The target was a PASTA domain-containing protein from Mycolicibacterium.

Target sequence: MCVNAVACSSSEPPAEEPGFVMPSLVGQYWTDAYPELVNEGWSGTLEKLPSSAAGPENSNRIIMQDPPAGTRIDSETVITLRFGA

Starting nanobody, numbered sequentially along the chain: QVQLQESGGGLVQAGGSLRLSCTTSGLDIIYYALSWFRQAPGEEREFVGAILGGPRWTDYADSVKGRFTISRDNAKNTFYLQMNSLKTEDTAVYYCAASKKFGNYDEDSYDYWGQGTQVTVSS

Predicted complex (target, then binder):
């Protein structure tokens, strides 16, 4: 019964989606965050915002990320980071 | 053991060009922030510019923007400083450095340093 051709097409085997879930990077150093992104398949553009004071425990650590953790991203997503000064 | 070694320094007339190289061993530069610093006599060491080994990203001190370019060759574990339109105030010992961190350009944020190469710009 194929009166609903659109519904029939919904039974296609799921294709593996390109991309992955954005990990939580806040609190990490770059050398820990970058391999995690590469291992997930990221090769996109990095944007670095000016660093902001965030206490000595956050010096050189990521203090903000965009996209936020949990966002679906792909290999070419632009990732924006801010670091603690 | 991690080692960084600068080369390519020398004497050049104002308006001229030099290219510095930083050859690294004992690390894979793709995971590091890679930077050039310089120190003129009687002054503190100052940031010149940085490049990431992995993603495409660079930054430069205002005093050198448009004149200096940092590049890298990851297959050779080497990064470079192309200096154009040199001025006498560019005279300094130039150092390459690498950091596991990326946030700050403070000297204390860098884990590995070269021994320096002299650049002298004569008028």
């Amino acid at each position: 019964m194929c009166v609903n051709a659109v519904a029939c097409s919904s039974s296609e085997p799921p294709a593996e989606e390109p991309g992955f879930v954005m990990p939580s990077l806040v609190g990490q150093y770059w050398t820990d965050a970058y391999p995690e992104l590469v291992n997930e398949g990221w090769s996109g553009t990095l944007e670095k915002l000016p660093s902001s004071a965030a206490g000595p425990e956050n010096s050189n650590r990521i203090i903000m990320q965009d996209p936020p953790a949990g966002t679906r991203i792909d290999s070419e997503t632009v990732i924006t980071l801010r670091f603690g000064a | 053991q991690v080692q960084l070694q600068e080369s390519g320094g020398g004497l050049v007339q104002a308006g001229g060009s030099l290219r510095l190289s930083c050859t690294t061993s004992g690390l894979d530069i793709i995971y590091y922030a890679l930077s050039w610093f310089r120190q003129a006599p009687g002054e503190e060491r100052e940031f010149v510019g940085a490049i990431l080994g992995g993603p495409r990203w660079t930054d430069y001190a205002d005093s050198v923007k448009g004149r200096f370019t940092i590049s890298r060759d990851n297959a050779k574990n080497t990064f470079y400083l192309q200096m154009n339109s040199l001025k006498t105030e560019d005279t300094a010992v130039y150092y390459c450095a690498a950091s596991k961190k990326f946030g700050n350009y403070d000297e204390d944020s860098y884990d590995y340093w070269g021994q320096g190469t002299q650049v002298t710009v004569s008028s």

All structures and binding effects described here came from computation rather than measurement.

## Mutant 1

W57F+F102L ranked far lower than the starting design, which remained the running best. In that design, CDR2 residue W57 lay against target K48, and CDR3 residue F102 sat among target W30, L46, K48 and F83. Both mutations kept hydrophobic character while reducing size. The mutant could not be placed reliably on the target, so neither could be singled out.

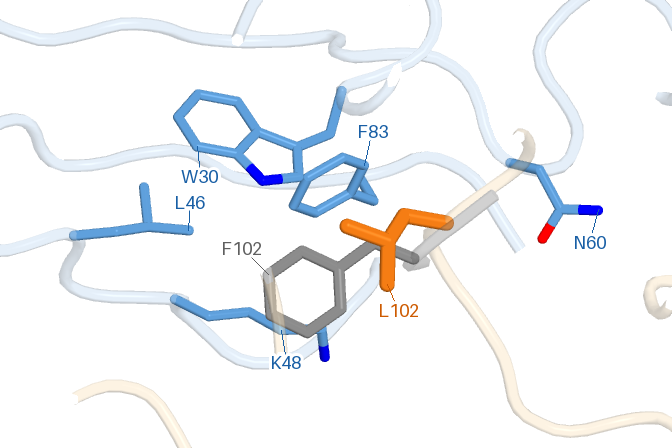
F102L near target W30, L46, K48 and F83, with the old side chain gray, the new one orange and target residues blue. Only one of the repeated predictions is pictured each time, with dashes for its possible hydrogen bonds; the text goes by what most predictions agree on, which may be fewer bonds.

## Mutant 2

With N104H+S109L, the modelled interaction became much weaker. Both original CDR3 residues hydrogen-bonded to target N60, and N104 also contacted target A85. Histidine is bulkier than asparagine, and a leucine side chain cannot form hydrogen bonds. The pair may have fitted this polar site poorly, although the mutant's placement was too uncertain to tell.

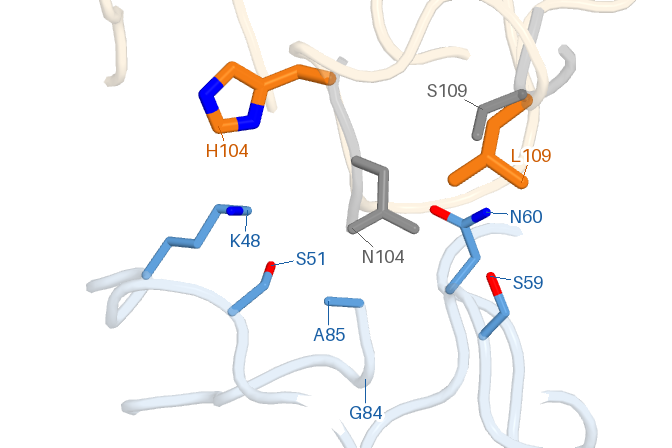
N104H+S109L overlaid on the starting pose, near target S59, N60 and A85.

## Mutant 3

Y31H+G54Y+F102S+G103L was expected to hurt binding greatly. CDR1 residue Y31 had rested on target Y34 and P35, while G54 in CDR2 only grazed that tyrosine. In CDR3, serine removed the hydrophobic bulk of F102, and leucine added a side chain at G103, whose backbone hydrogen-bonded to target K48, S51 and N60. Either CDR3 mutation could have been disruptive, but no dependable model of the complex emerged.

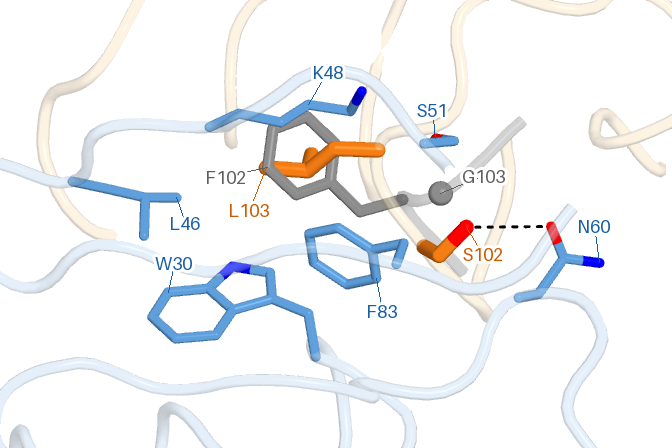
F102S and G103L near target W30, K48, S51, N60 and F83.

## Mutant 4

W57E+K101L ranked far below the running best. Glutamate might in principle pair with target K48, but it gave up the broad ring that had lain against that lysine. Leucine removed the charge from CDR3 position 101, which contacted target Y29 and N60. The binding mode became uncertain, and the two contributions could not be separated.

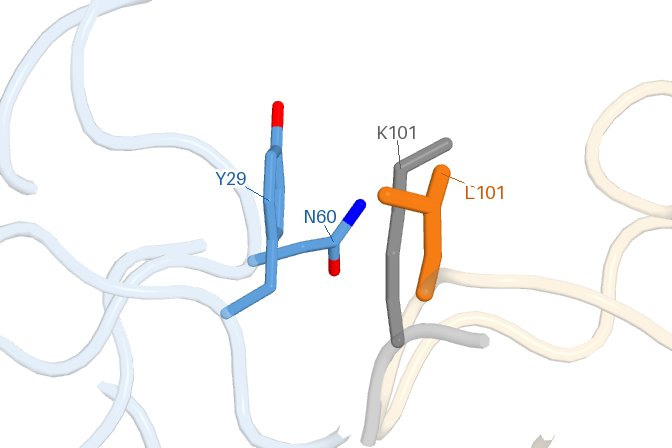
K101L beside target Y29 and N60.

## Mutant 5

P55R+G103E made the modelled interaction much weaker, with no well-defined complex. CDR2 residue P55 had nestled among target W30, Y34, W42 and L46, a largely aromatic patch suited to a compact nonpolar ring. Arginine brought length and charge to that patch, while glutamate probably crowded the close backbone approach of binder G103.

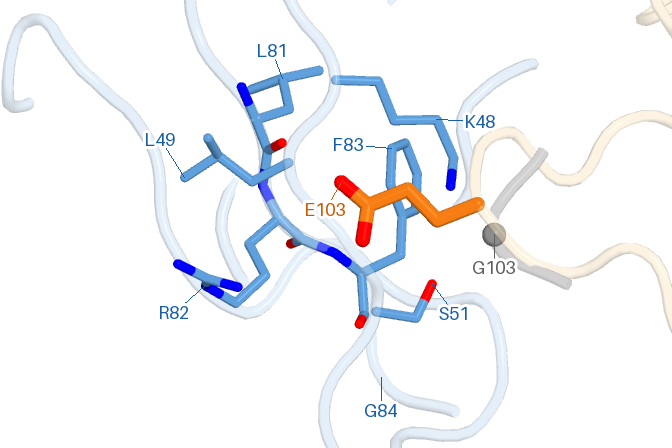
G103E overlaid on the starting pose, near target K48, S51, R82 and F83.

## Mutant 6

A large drop in rank followed K100T+G103I. CDR3 residue K100 had touched target T31 and formed backbone hydrogen bonds with it, which threonine could in principle retain. Isoleucine branches next to the backbone and disfavors many conformations open to glycine, so it may have distorted the loop at position 103. No trustworthy placement was available to check this.

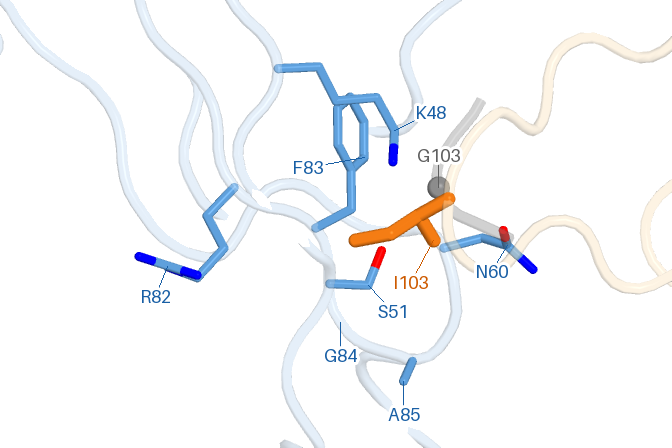
G103I overlaid on the starting pose, near target K48, S51 and N60.

## Mutant 7

Y31G+G54T+S99A+Y105F was expected to hurt binding. Binder G54, S99 and Y105 had made only slight contact with target Y34, T31 and K48, respectively. The clearest chemical loss was the ring of binder Y31, which had covered target Y34 and P35. That loss was a plausible cause, though the mutant's position on the target was unresolved.

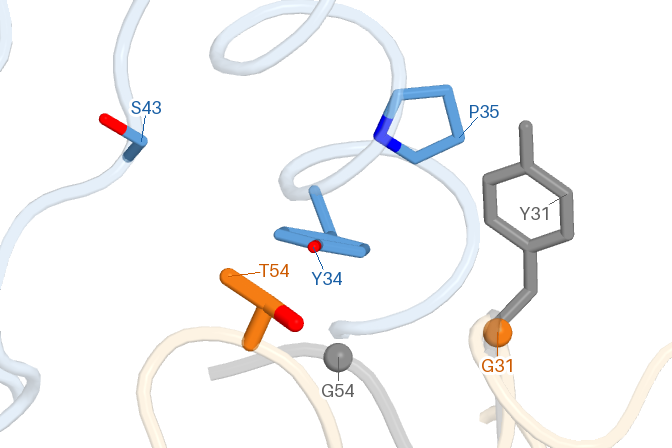
Y31G and G54T overlaid on the starting pose, near target Y34 and P35.

## Mutant 8

The modelled interaction was far weaker for W57E+G103T. The ring beside target K48 again gave way to an acid, and a branched residue replaced the glycine that bonded to target K48, S51 and N60. No reliable complex resulted. Even threonine may have been too large at position 103, but W57E could also have accounted for the decline.

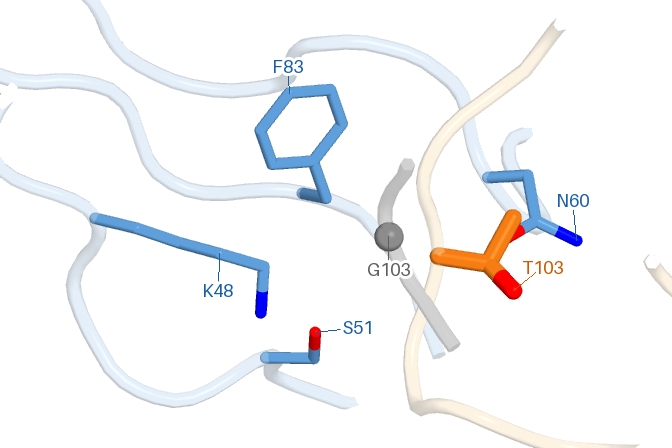
G103T near target K48, S51, N60 and F83.

## Mutant 9

G54L+P55D ranked lower than the running best and lacked a convincing binding mode. Leucine added bulk to CDR2 near target Y34, and aspartate put a negative charge where proline had met target W30, Y34, W42 and L46. Burying that charge would be costly, and replacing both glycine and proline may also have reshaped the turn.

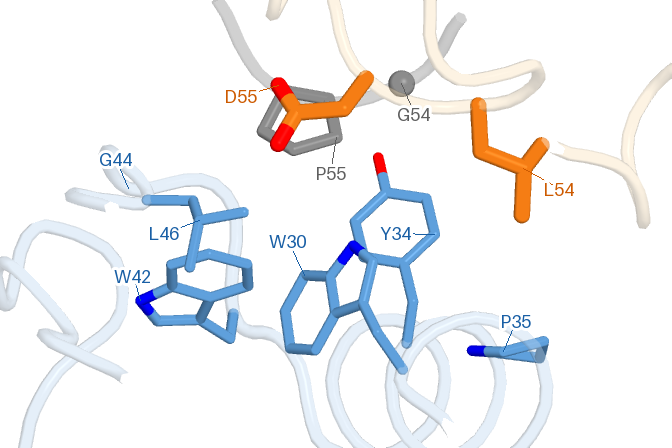
G54L+P55D near target W30, Y34, W42 and L46.

## Mutant 10

L52W+P55L+G103W+Y105N was expected to hurt binding severely. CDR2 residue L52 had leaned on target W30, a residue also contacted by binder P55. These positions and G103 all received larger side chains, while Y105 lost its ring at the edge of target K48. Overcrowding was a reasonable inference, but the predicted arrangement was too doubtful to locate a clash.

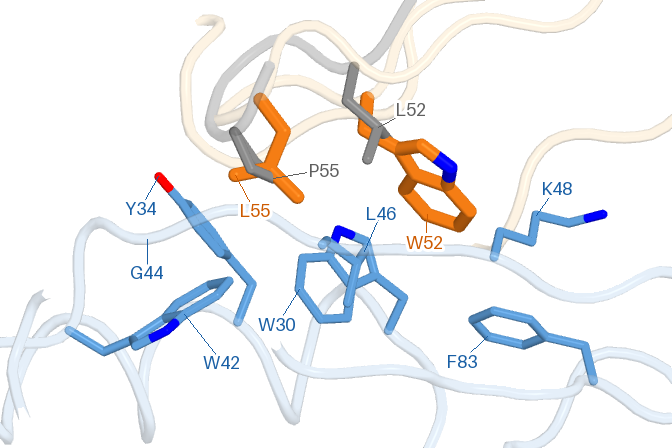
L52W and P55L near target W30, Y34, W42 and L46.

## Mutant 11

For P55M+K100H, the rank fell sharply and the binder found no clear position. Methionine kept position 55 nonpolar against target W30, Y34 and W42, but lacked proline's compact rigidity. Histidine replaced the flexible lysine beside target T31. The result hinted that hydrophobicity alone was insufficient at position 55, although K100H may have contributed.

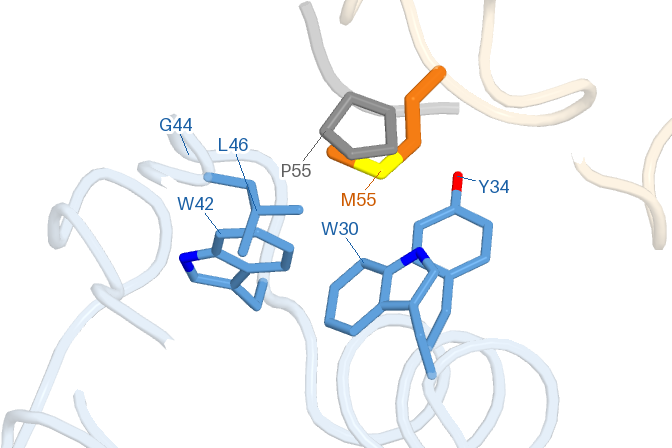
P55M among target W30, Y34, W42 and L46.

## Mutant 12

I29L+Y31F+N104G+E107S greatly weakened the modelled interaction. Binder I29 and E107 had no consistent target contacts, and Y31F preserved the ring facing target Y34 and P35. N104G removed a side chain next to target N60 and A85 and may have loosened CDR3. This made it the likeliest cause, though the uncertain model could not confirm it.

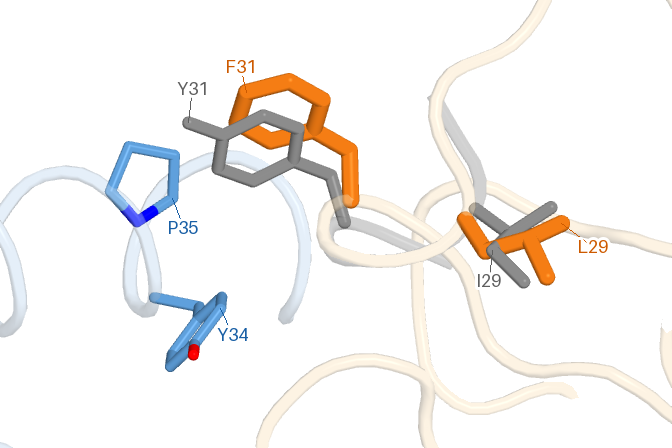
I29L and Y31F overlaid on the starting pose, near target Y34 and P35.

## Mutant 13

F102L+Y105Q ranked much lower, leaving the starting design as the running best. Leucine offered a smaller hydrophobic group to target W30, L46, K48 and F83, and glutamine replaced a tyrosine that merely brushed target K48. Y105 may have supported the shape of CDR3, but without a credible complex the contacts did not explain the loss.

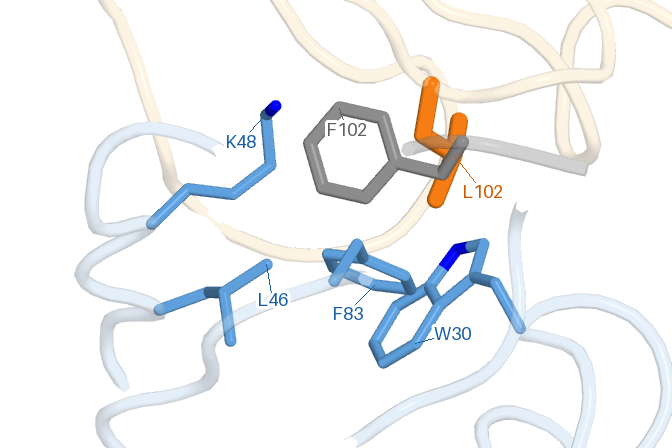
F102L among target W30, L46, K48 and F83.

## Mutant 14

W57F+S109N was expected to hurt binding. Both mutations were conservative: phenylalanine kept an aromatic ring for target K48, and asparagine could still offer a hydrogen bond to target N60. The mutant nevertheless could not be positioned with confidence, and the original contacts gave no clear reason.

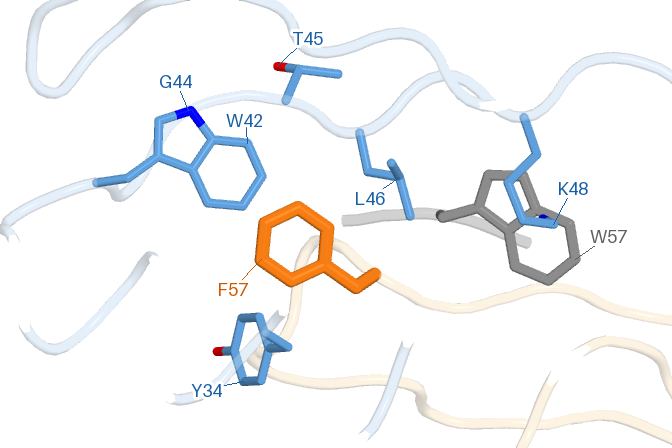
W57F near target T45, L46 and K48.

## Mutant 15

K101L+F102L ranked higher and became the running best. L101 kept the contacts with target Y29 and N60, suggesting that nonpolar surface could serve there without a positive charge. L102 retained target W30, K48 and F83 but no longer reached L46.

CDR2 engaged that strand instead: binder W57 contacted target L46, and binder R56 lay against target T45 and formed a backbone hydrogen bond with target L46. These gains may have outweighed the lost bond between binder S109 and target N60. Both mutations had appeared in lower-ranking mutants, so their effects seemed to depend on their partners.

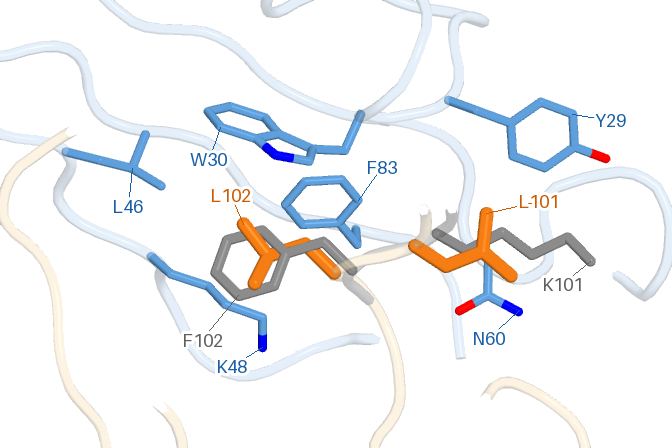
K101L+F102L near target Y29, W30, K48, N60 and F83.

## Mutant 16

Adding I30R+Y31F+A33L+S109N strengthened the modelled interaction, and all four mutations were carried forward. In CDR1, F31 covered target Y34 and P35 as tyrosine had, suggesting that the hydroxyl was dispensable. R30 only skimmed target Y34, and L33 made no consistent contact. In CDR3, N109 stayed at the fringe of target N60.

Binder L102 gained a backbone hydrogen bond to target K48, while the CDR2 contacts gained in mutant 15 were lost. These shifts did not clearly explain the improvement or identify the mutation responsible.

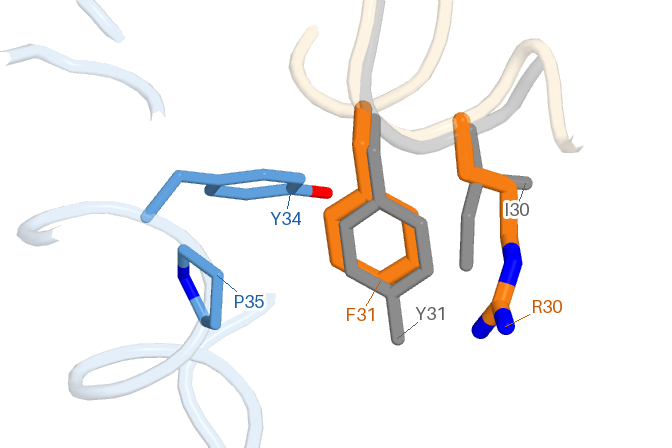
I30R and Y31F beside target Y34 and P35.

## Mutant 17

F31I+R56N+K100R+L102F ranked below the running best and was not kept. I31 contacted target T31 instead of Y34 and P35, and N56 lost the hydrogen bond that R56 had made to target T45, only grazing target L46. R100 preserved the contact with target T31. F102 regained target L46 but lost the backbone bond to target K48. The loss of the CDR1 ring and of these hydrogen bonds may together have caused the decline.

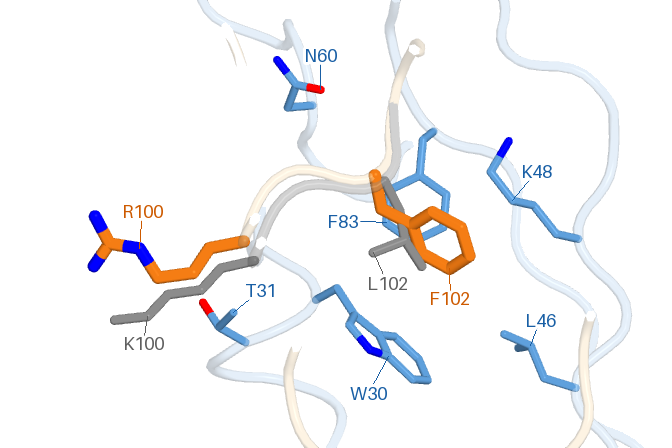
K100R and L102F near target W30, T31, L46, K48 and F83.

## Mutant 18

The modelled interaction weakened with L102F+N104S, so the running best was unchanged. Phenylalanine again reached target L46 while the backbone bond to target K48 disappeared. Binder N104 had been in light contact with target S59, N60 and A85, and the smaller serine brushed only N60. Binder R56 and W57 recovered contacts with target L46, but these apparently did not offset the CDR3 changes.

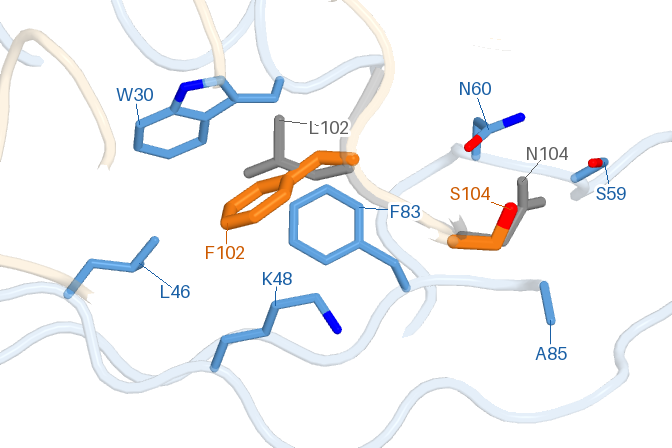
L102F+N104S near target W30, L46, K48, N60 and A85.

## Mutant 19

W57F+N104T was expected to help binding and became the running best. F57 contacted target L46 as well as K48. T104 formed a backbone hydrogen bond to target N60 and fitted against target A85, perhaps aided by the methyl group that serine lacks.

Binder R56 gained a backbone bond to target G44 and contacts with target G44 and T45. In exchange, binder P55 lost target L46, K100 lost target T31, and L102 lost its bond to target K48. W57F had appeared in two lower-ranking mutants, so any benefit from it probably depended on the surrounding sequence.

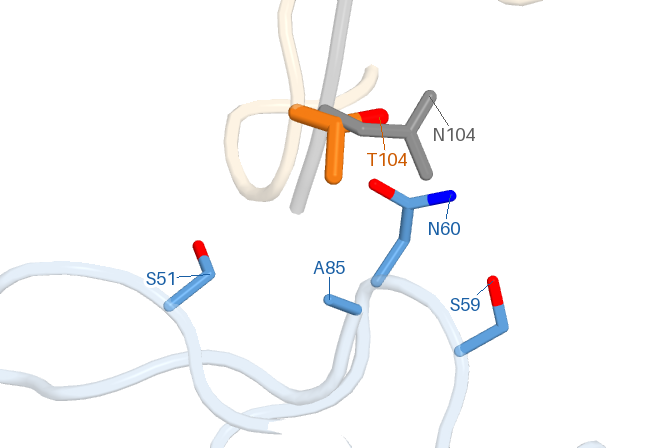
N104T near target S59, N60 and A85.

## The resulting design

Mutant 19 was the best overall, ranking far higher than the start with a confidently predicted interface. It carried I30R+Y31F+A33L+W57F+K101L+F102L+N104T+S109N.

Final sequence: QVQLQESGGGLVQAGGSLRLSCTTSGLDIRFYLLSWFRQAPGEEREFVGAILGGPRFTDYADSVKGRFTISRDNAKNTFYLQMNSLKTEDTAVYYCAASKLLGTYDEDNYDYWGQGTQVTVSS

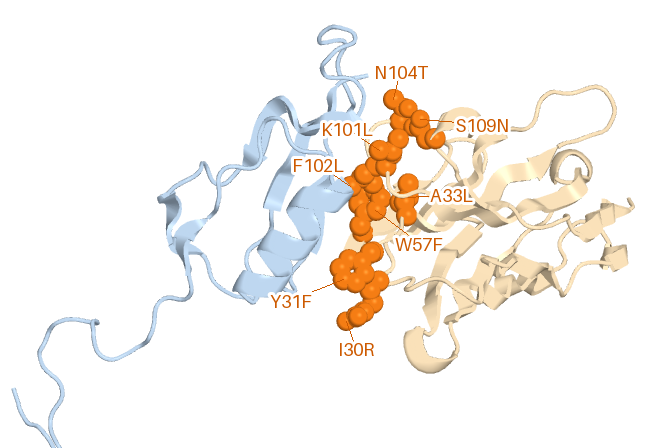
The final complex, with the target pale blue, the binder pale orange and side chains that differ from the start as orange spheres.

## What the predictions favored

Against the target's aromatic surface, the predictions favored an aromatic ring at binder position 31 for target Y34 and P35, leucine at 52 for target W30, and proline at 55 for target W30, Y34 and W42. Moderate hydrophobic side chains suited the neighboring sites: binder F57 against target L46 and K48, L101 against target Y29 and N60, and L102 against target W30, K48 and F83.

Polar contacts flanked these. In the final model, binder R56 bonded through its backbone to target G44 and L46, hydrogen-bonded to target T45, and formed a salt bridge with target E76, which favored a long basic side chain. Glycine at binder position 103 allowed backbone bonds to target K48, S51 and N60. Small polar residues, binder T104 and N109, also bonded to target N60.

The predictions argued against any side chain at binder position 103, replacing P55, losing the ring at 31, an acid at 57, and glycine, serine or histidine at 104. Because every mutant combined several mutations, these preferences remained inferences, and several mutations in the best design had ranked lower with other partners.